# Reshaping a nanobody against a MaoC family dehydratase

The target, a MaoC family dehydratase from Actinomycetes: MKRYARPELLVDEAGGQLGVSDWRPVTQRLVDEFAALTGDRQWIHTDPSRAAASPFGGTIAHGFLIASLVPSLLDEVVTVDGCVLVLNKGVERLSFDAAVPTGSRIRARIGVASARRRPRGYVECVYSSAIEVDGTADAACTMLVRYLYQAATGAAGS

The starting nanobody, numbered sequentially along its chain: EVQLQASGGGLVQAGGSLRLSCAASGRTSSLYVTAWFRQAPGKEREFVTAINLETGGASYTDSVKGRFTISRDNAKNTVYLEMNSLKPEDTAVYYCATSTRIPYGFGTDEDEYDYWGQGTQVTVSS

Predicted structure:
């Protein structure tokens, strides 16, 4: 876990690696809840019998479910204090390169692609995220995620 | 660090049968899906079939359904393709390929496979 007293300190991390999250299970219950929430009920996610008969060997997580987990996995790697607001401003270069079988475990490998100060006390940080699946060599999902931090009123300057 | 050896090809009369083998060696504990592709003279290489090595779940291209059966023997790290009712249009070099991940598109795209065997020739005479 990397801890920063204020968002400005992220600027020094540009180009570096911050670490990896803990392993997190991707359960069928989680996948079913995401399917119900979003309306994406395709059989590859929700029909265990049919999915098991396919080369998937069982149901797989939605790619967008895996991408949506990145902020909470990132929170296991980095904590930024002294913020009144944290926003996800964008996602770039999102790629789904392998299926994530239900019942597998995932983790996020997190780095800082860039970070810079912005006007009016904001800090922009672009994190790199590679989702790893336990038992495989390559990342299943990669992306750049742009965060915008607003420092809390009364936080110490520099 | 995985090597695949495809074998079992040969010359057979139309209506005949062949059994192809794809033996894996090296770091085989990380393999998830194995597939067969084929390339006829003057044509692009095409998907034939794939199998999930853990579960045996499989898919087939339409032209071989009911005639070809893919199977695995995990104790021998070998995948088999049983080809029956062979037709002259099945004549091709057959390639096996394997992946360290579950391919996202049912494994029909060549780019989803990490390791490839040398081909084995199947010739079906009329």
């Amino acid at each position: 876990m990397k801890r920063y007293a204020r968002p400005e300190l992220l600027v020094d991390e540009a180009g570096g690696q911050l670490g990896v999250s803990d392993w997190r299970p991707v359960t069928q219950r989680l996948v079913d809840e995401f399917a119900a929430l979003t309306g994406d009920r395709q059989w590859i996610h929700t029909d265990p019998s049919r999915a098991a008969a396919s080369p998937f060997g069982g149901t797989i997580a939605h790619g967008f479910l895996i991408a949506s987990l990145v902020p909470s996995l990132l929170d296991e790697v980095v904590t930024v204090d002294g913020c009144v607001l944290v926003l996800n401003k964008g996602v770039e270069r999102l790629s789904f390169d392998a299926a994530v079988p239900t019942g597998s475990r995932i983790r996020a490998r997190i780095g800082v692609a860039s970070a810079r100060r912005r006007p009016r006390g904001y800090v922009e940080c672009v994190y790199s995220s590679a989702i790893e699946v336990d038992g495989t060599a390559d990342a299943a999902c990669t992306m750049l995620v742009r965060y915008l931090y607003q420092a809390a009123t009364g936080a110490a300057g520099s | 660090e995985v090597q695949l050896q495809a074998s079992g090809g040969g010359l057979v009369q139309a209506g005949g049968s062949l059994r192809l083998s794809c033996a894996a060696s090296g770091r085989t504990s990380s393999l998830y899906v194995t597939a067969w592709f084929r390339q006829a003279p003057g044509k692009e290489r095409e998907f034939v079939t794939a199998i999930n090595l853990e579960t045996g779940g499989a898919s087939y291209t339409d032209s071989v359904k009911g005639r070809f059966t893919i199977s695995r023997d995990n104790a021998k790290n070998t995948v088999y393709l049983e080809m029956n009712s062979l037709k002259p249009e099945d004549t091709a070099v057959y390639y096996c390929a394997t992946s360290t991940r579950i391919p996202y598109g049912f494994g029909t795209d060549e780019d989803e496979y990490d390791y490839w065997g040398q081909g084995t020739q199947v010739t079906v005479s009329s």

Every structure and every change in binding here is a computed prediction, and none has been checked by measurement.

## Around the target's A53 and D97

Q: How do the swaps G57Y and R101V together change the nanobody's binding?

A: They sharply erode predicted binding, and no reliable pose emerges. In the starting design, binder G57 in CDR2 grazes target A52 through P55, while binder R101 in CDR3 hydrogen-bonds to the backbone of target D97 and rests against A98. Tyrosine may crowd the first site, and valine cannot make that side-chain bond at the second. Either could be responsible.

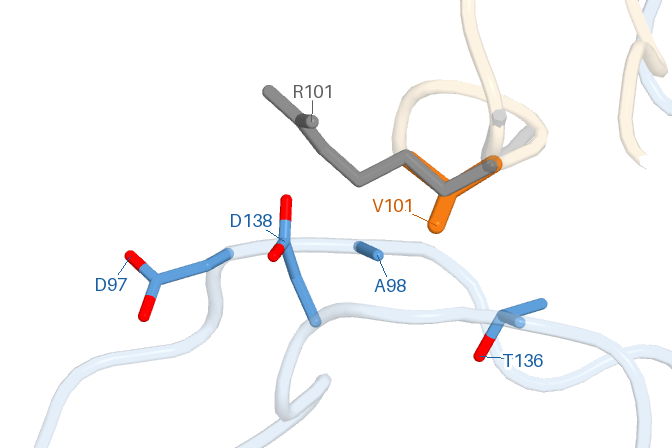
R101V, laid onto the earlier pose near target D97, A98 and D138, with the old side chain gray, the new one orange and the target blue. Here and below, any dashes link polar atoms that lie close in one sampled model; some don't hold up in repeat predictions, and the text doesn't count them.

Q: If the binder carried A58T, would its binding get stronger?

A: No, it is predicted to weaken, with no trustworthy pose. Binder A58 in CDR2 makes a backbone-to-backbone hydrogen bond with target A53. Threonine has the same backbone atoms, but its branched side chain may hinder such a close approach. The starting design remains the current lead.

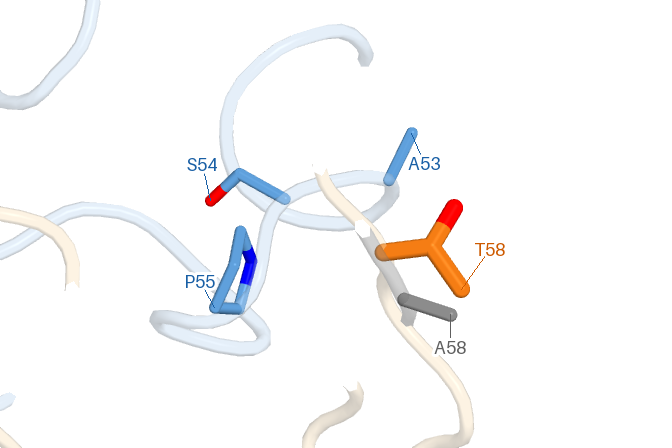
A58T beside target A53, S54 and P55.

## CDR1 and the neighboring CDR3 contacts

Q: Does the Y32K variant gain or lose affinity compared with the current lead?

A: It gains predicted affinity and becomes the current lead. Binder Y32 in CDR1 lies against target T136, whereas lysine only brushes G135 and T136, so closer packing does not explain the gain. A positive charge may suit a loop that carries the acidic D134 and D138.

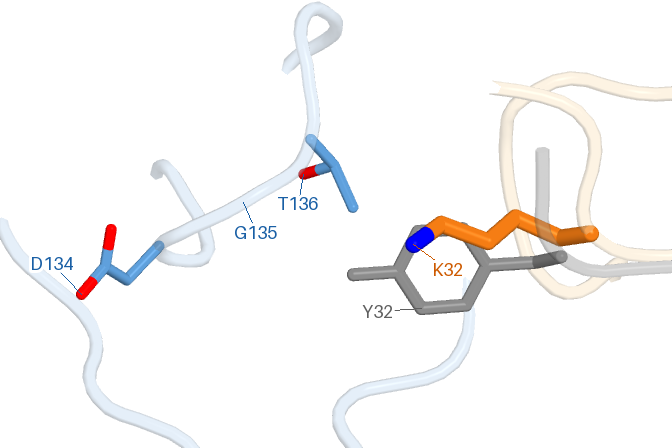
Y32K near target D134, G135 and T136.

Q: What do G57R and F106W do to binding?

A: Predicted binding falls steeply, and the model cannot place the binder with confidence. Binder F106 in CDR3 sits against a hydrophobic patch of target W43, I44 and F56. Tryptophan keeps the aromatic character but needs more room, as does arginine where binder G57 skims the target. The round cannot separate their effects.

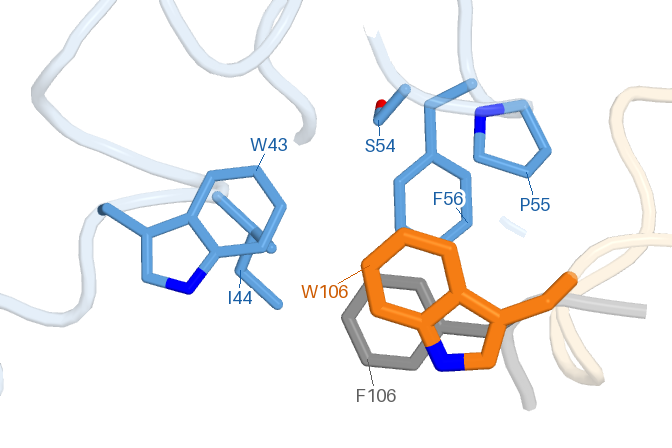
F106W with target W43, I44 and F56.

Q: Would V33I strengthen binding?

A: No, predicted binding stays about the same, and the current lead keeps valine. At this CDR1 position, valine and isoleucine both make only glancing contact with target P55. The extra carbon apparently finds little to grip.

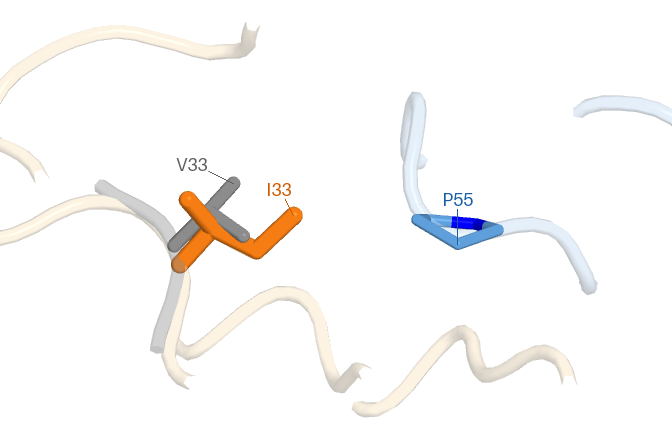
V33I next to target P55.

Q: Is affinity gained or lost with V33W and Y104L?

A: It is lost in the prediction, so neither swap is kept. Binder W33 reaches target P55 and F56. In CDR3, L104 retains the tyrosine's packing against target F96, A98 and A99, but gives up its hydrogen bond to the G63 backbone.

Other contacts shift too. Binder T55 gains a hydrogen bond to the target's P55 backbone, and binder T100 and R101 engage target D138. Meanwhile binder N52 loses its packing on target P55 and its bond to the F56 backbone, and binder T55 leaves target G57. The new contacts seem not to repay those lost.

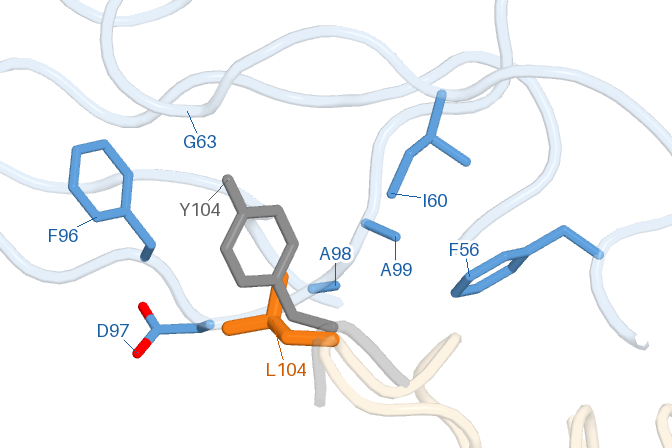
Y104L among target G63, F96, A98 and A99.

## Around the target's F56 and A99

Q: How does binding respond to A50G with F106L?

A: It weakens in the prediction, and the current lead stands. Binder position 50 in CDR2 is only just in reach of target P55 with either residue. Binder L106 still meets target F56 but no longer W43 or I44. That smaller footprint may matter, though glycine could also loosen CDR2.

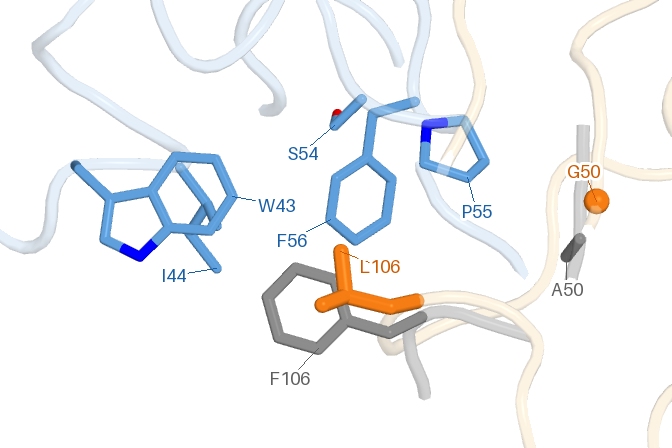
F106L and A50G near target W43, I44, P55 and F56.

Q: If the binder carried I102W and Y104F, would it hold the target more tightly?

A: No, it is predicted to bind far more weakly, without a dependable pose. Binder I102 in CDR3 nestles against target F56 and A99, and its backbone hydrogen-bonds with that of A99. Tryptophan may be too large to allow this pairing. Phenylalanine at binder 104 also lacks the hydroxyl suited to bonding with target G63, so both swaps are suspects.

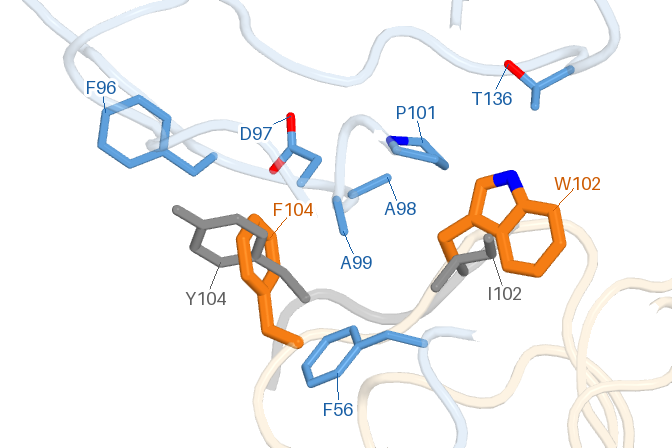
Y104F and I102W beside target F56, F96, A98 and A99.

Q: Does the variant with G57D and Y104T gain or lose affinity?

A: It loses a great deal of predicted affinity, and its placement is uncertain. Threonine has a hydroxyl, but is probably too short to span target F96, A98, A99 and G63 as binder Y104 does. Aspartate adds both bulk and charge where binder G57 approaches target A52 through P55.

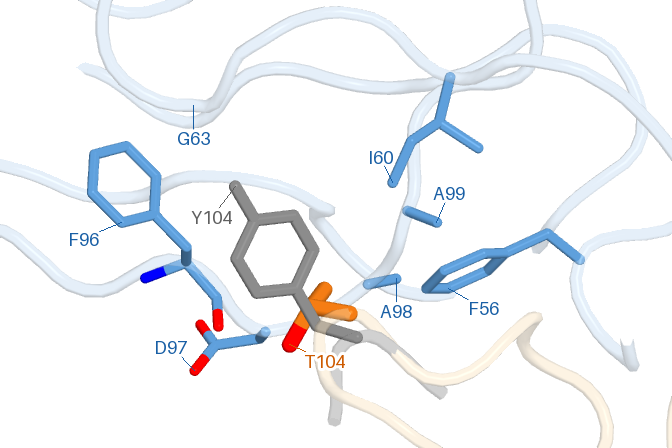
Y104T, laid onto the earlier pose, with target G63, F96, A98 and A99.

## CDR2 and the target's A52 to G57 stretch

Q: What happens to binding with G57S and P103F?

A: Predicted binding drops sharply, with no convincing pose. Binder P103 in CDR3 makes only faint contact with target F56, but its rigid ring may shape the loop between I102 and Y104. Serine is a small replacement for binder G57, yet tyrosine, arginine and aspartate also accompanied large losses there. The site may need glycine's size or flexibility, although each of those swaps had a partner.

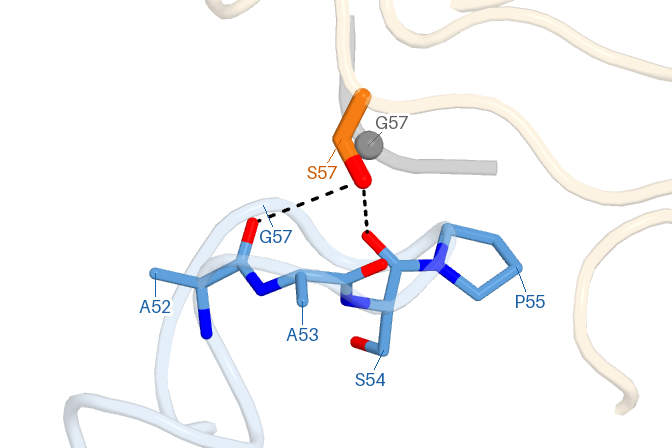
G57S facing target A52, A53, S54 and P55.

Q: Would N52D and R101S make binding stronger?

A: No, the prediction is much weaker binding and no settled pose. Binder N52 in CDR2 rests on target P55 and hydrogen-bonds to the backbone of P55 and F56. Aspartate has a similar shape but cannot donate those bonds. Serine is also unable to form the salt bridge that binder R101 makes with target D138 in the current lead.

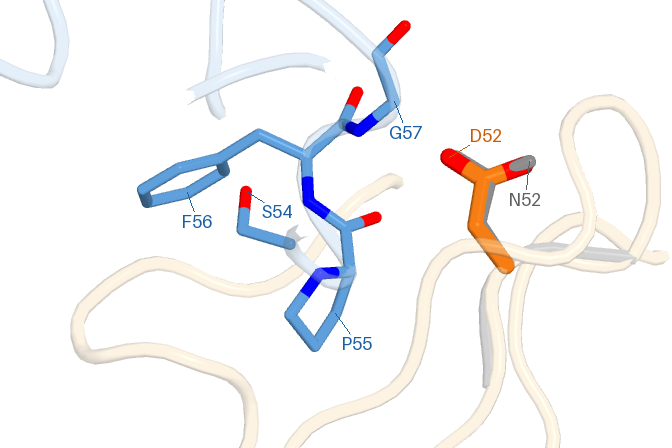
N52D, laid onto the earlier pose, beside target P55 and F56.

Q: Compared with the current lead, do N52Y and R101W raise or lower affinity?

A: They lower predicted affinity greatly, again leaving the pose in doubt. A tyrosine ring probably cannot fit where binder N52 meets the target's P55 and F56 backbone. Tryptophan at binder 101 removes the positive charge next to target D97 and D138. Either mismatch could contribute.

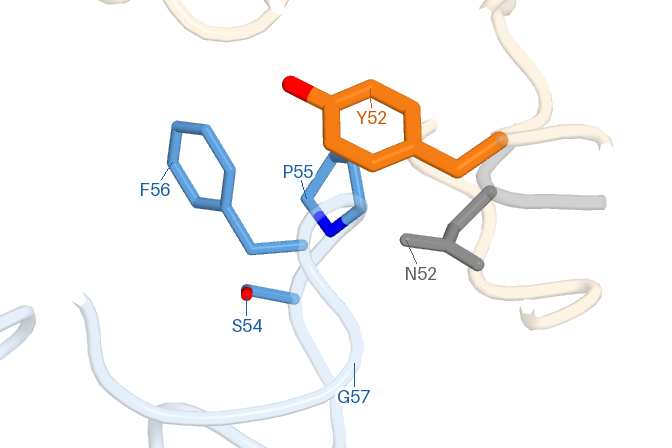
N52Y near target S54, P55, F56 and G57.

Q: How does N52T alone change binding?

A: It severely erodes predicted binding and yields no credible pose. This round isolates binder position 52. Threonine is small and polar, but probably lacks the reach and geometry of the amide that bonds to target P55 and F56. The aspartate and tyrosine rounds fit the same inference: this backbone site favors asparagine.

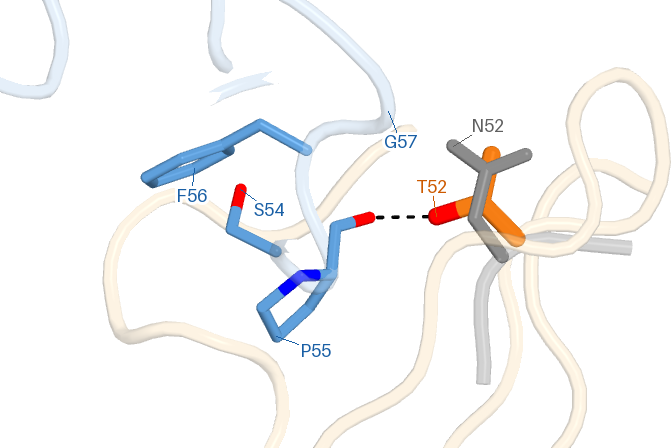
N52T beside target P55, F56 and G57.

Q: If the binder carried T55Y, would binding improve?

A: No, it is predicted to weaken, and the current lead is unchanged. Threonine and tyrosine at this CDR2 position both lie against target G57, so the contacts do not explain the loss. The larger ring finds no new partner.

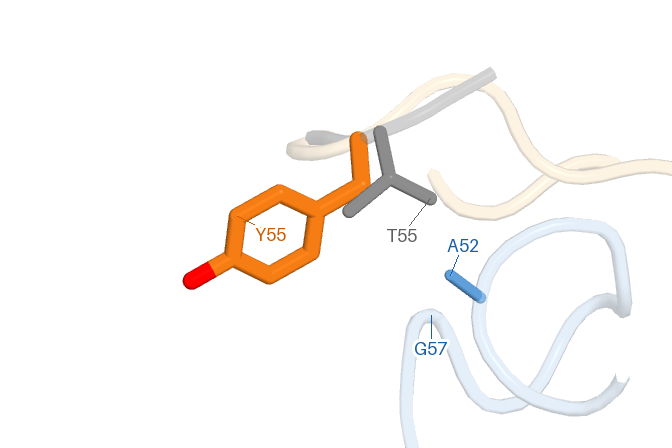
T55Y with target A52 and G57.

## CDR3 from the target's D138 to F56

Q: Does the variant with R101K and F106P gain or lose affinity?

A: It gains predicted affinity, and both swaps enter the current lead. Binder K101 lies against target D97 and A98, without arginine's backbone bond to D97 or salt bridge to D138. Binder P106 has no lasting target contact, giving up W43, I44 and F56, while binder Y104 newly reaches target I60.

The contacts lost here are therefore dispensable in this combination, which cautions against blaming earlier losses on them alone. Proline may favor a useful CDR3 shape in a way leucine does not, and lysine preserves a positive charge, but neither swap is tested by itself.

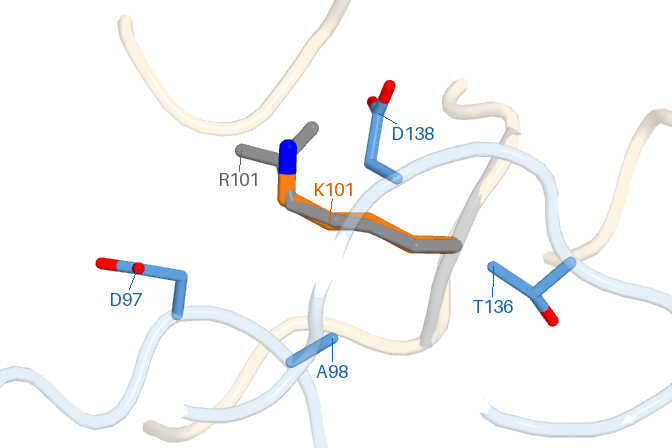
R101K near target D97, A98 and D138.

Q: What do T100K and G107F, both in CDR3, do to binding?

A: They boost predicted binding, and the pair joins the current lead. Binder G107 has no steady hold on the target, whereas F107 packs against target P55 and F56. Binder A50 also settles against P55. Binder K100, like threonine, only skims target T136 and D138. The new aromatic packing is a plausible source of the gain, though lysine's charge near D138 may help.

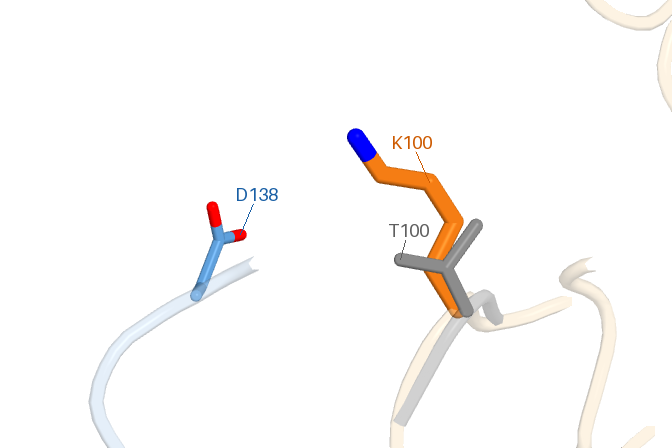
T100K beside target D138.

## The interface as a whole

The best design carries Y32K, T100K, R101K, F106P and G107F. Its predicted binding is far better than that of the start, and its interface is modelled with confidence.

Its sequence: EVQLQASGGGLVQAGGSLRLSCAASGRTSSLKVTAWFRQAPGKEREFVTAINLETGGASYTDSVKGRFTISRDNAKNTVYLEMNSLKPEDTAVYYCATSKKIPYGPFTDEDEYDYWGQGTQVTVSS

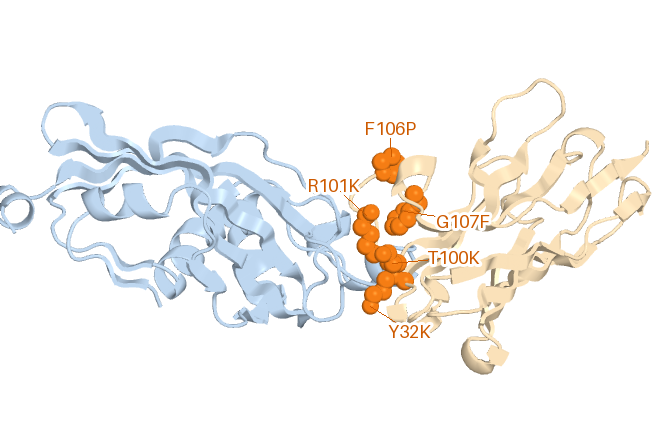
The whole final complex, with the target pale blue, the binder pale orange and the side chains that differ from the start as orange spheres.

Q: What does this target want from a binder?

A: The predictions favor a compact CDR2 fitted to the target's A53 to G57 stretch. Binder N52 supplies an amide for the P55 and F56 backbone, A58 pairs its backbone with target A53, A50 and S59 rest on target P55, and T55 meets target G57. Replacing N52 or enlarging T55 or A58 is disfavored even as a single swap. Binder G57 also looks best left alone, on evidence from paired swaps.

In CDR3, the predictions favor hydrophobic side chains on the target's exposed nonpolar surface. Binder I102 meets target F56 and A99 and pairs with the A99 backbone. Binder Y104 covers target I60, F96, A98 and A99 while hydrogen-bonding to G63, and F107 covers target P55 and F56, with proline before it at 106. Variants that replace I102, P103 or Y104 all fare worse, though always with a second swap.

Along the acidic edge, the predictions favor lysine at binder 32, which in the final model hydrogen-bonds to the target's G135 backbone. Lysines at binder 100 and 101 fit the same pattern, with less direct support. What they do not favor is bulk for its own sake, especially where the binder lies close to the target's backbone.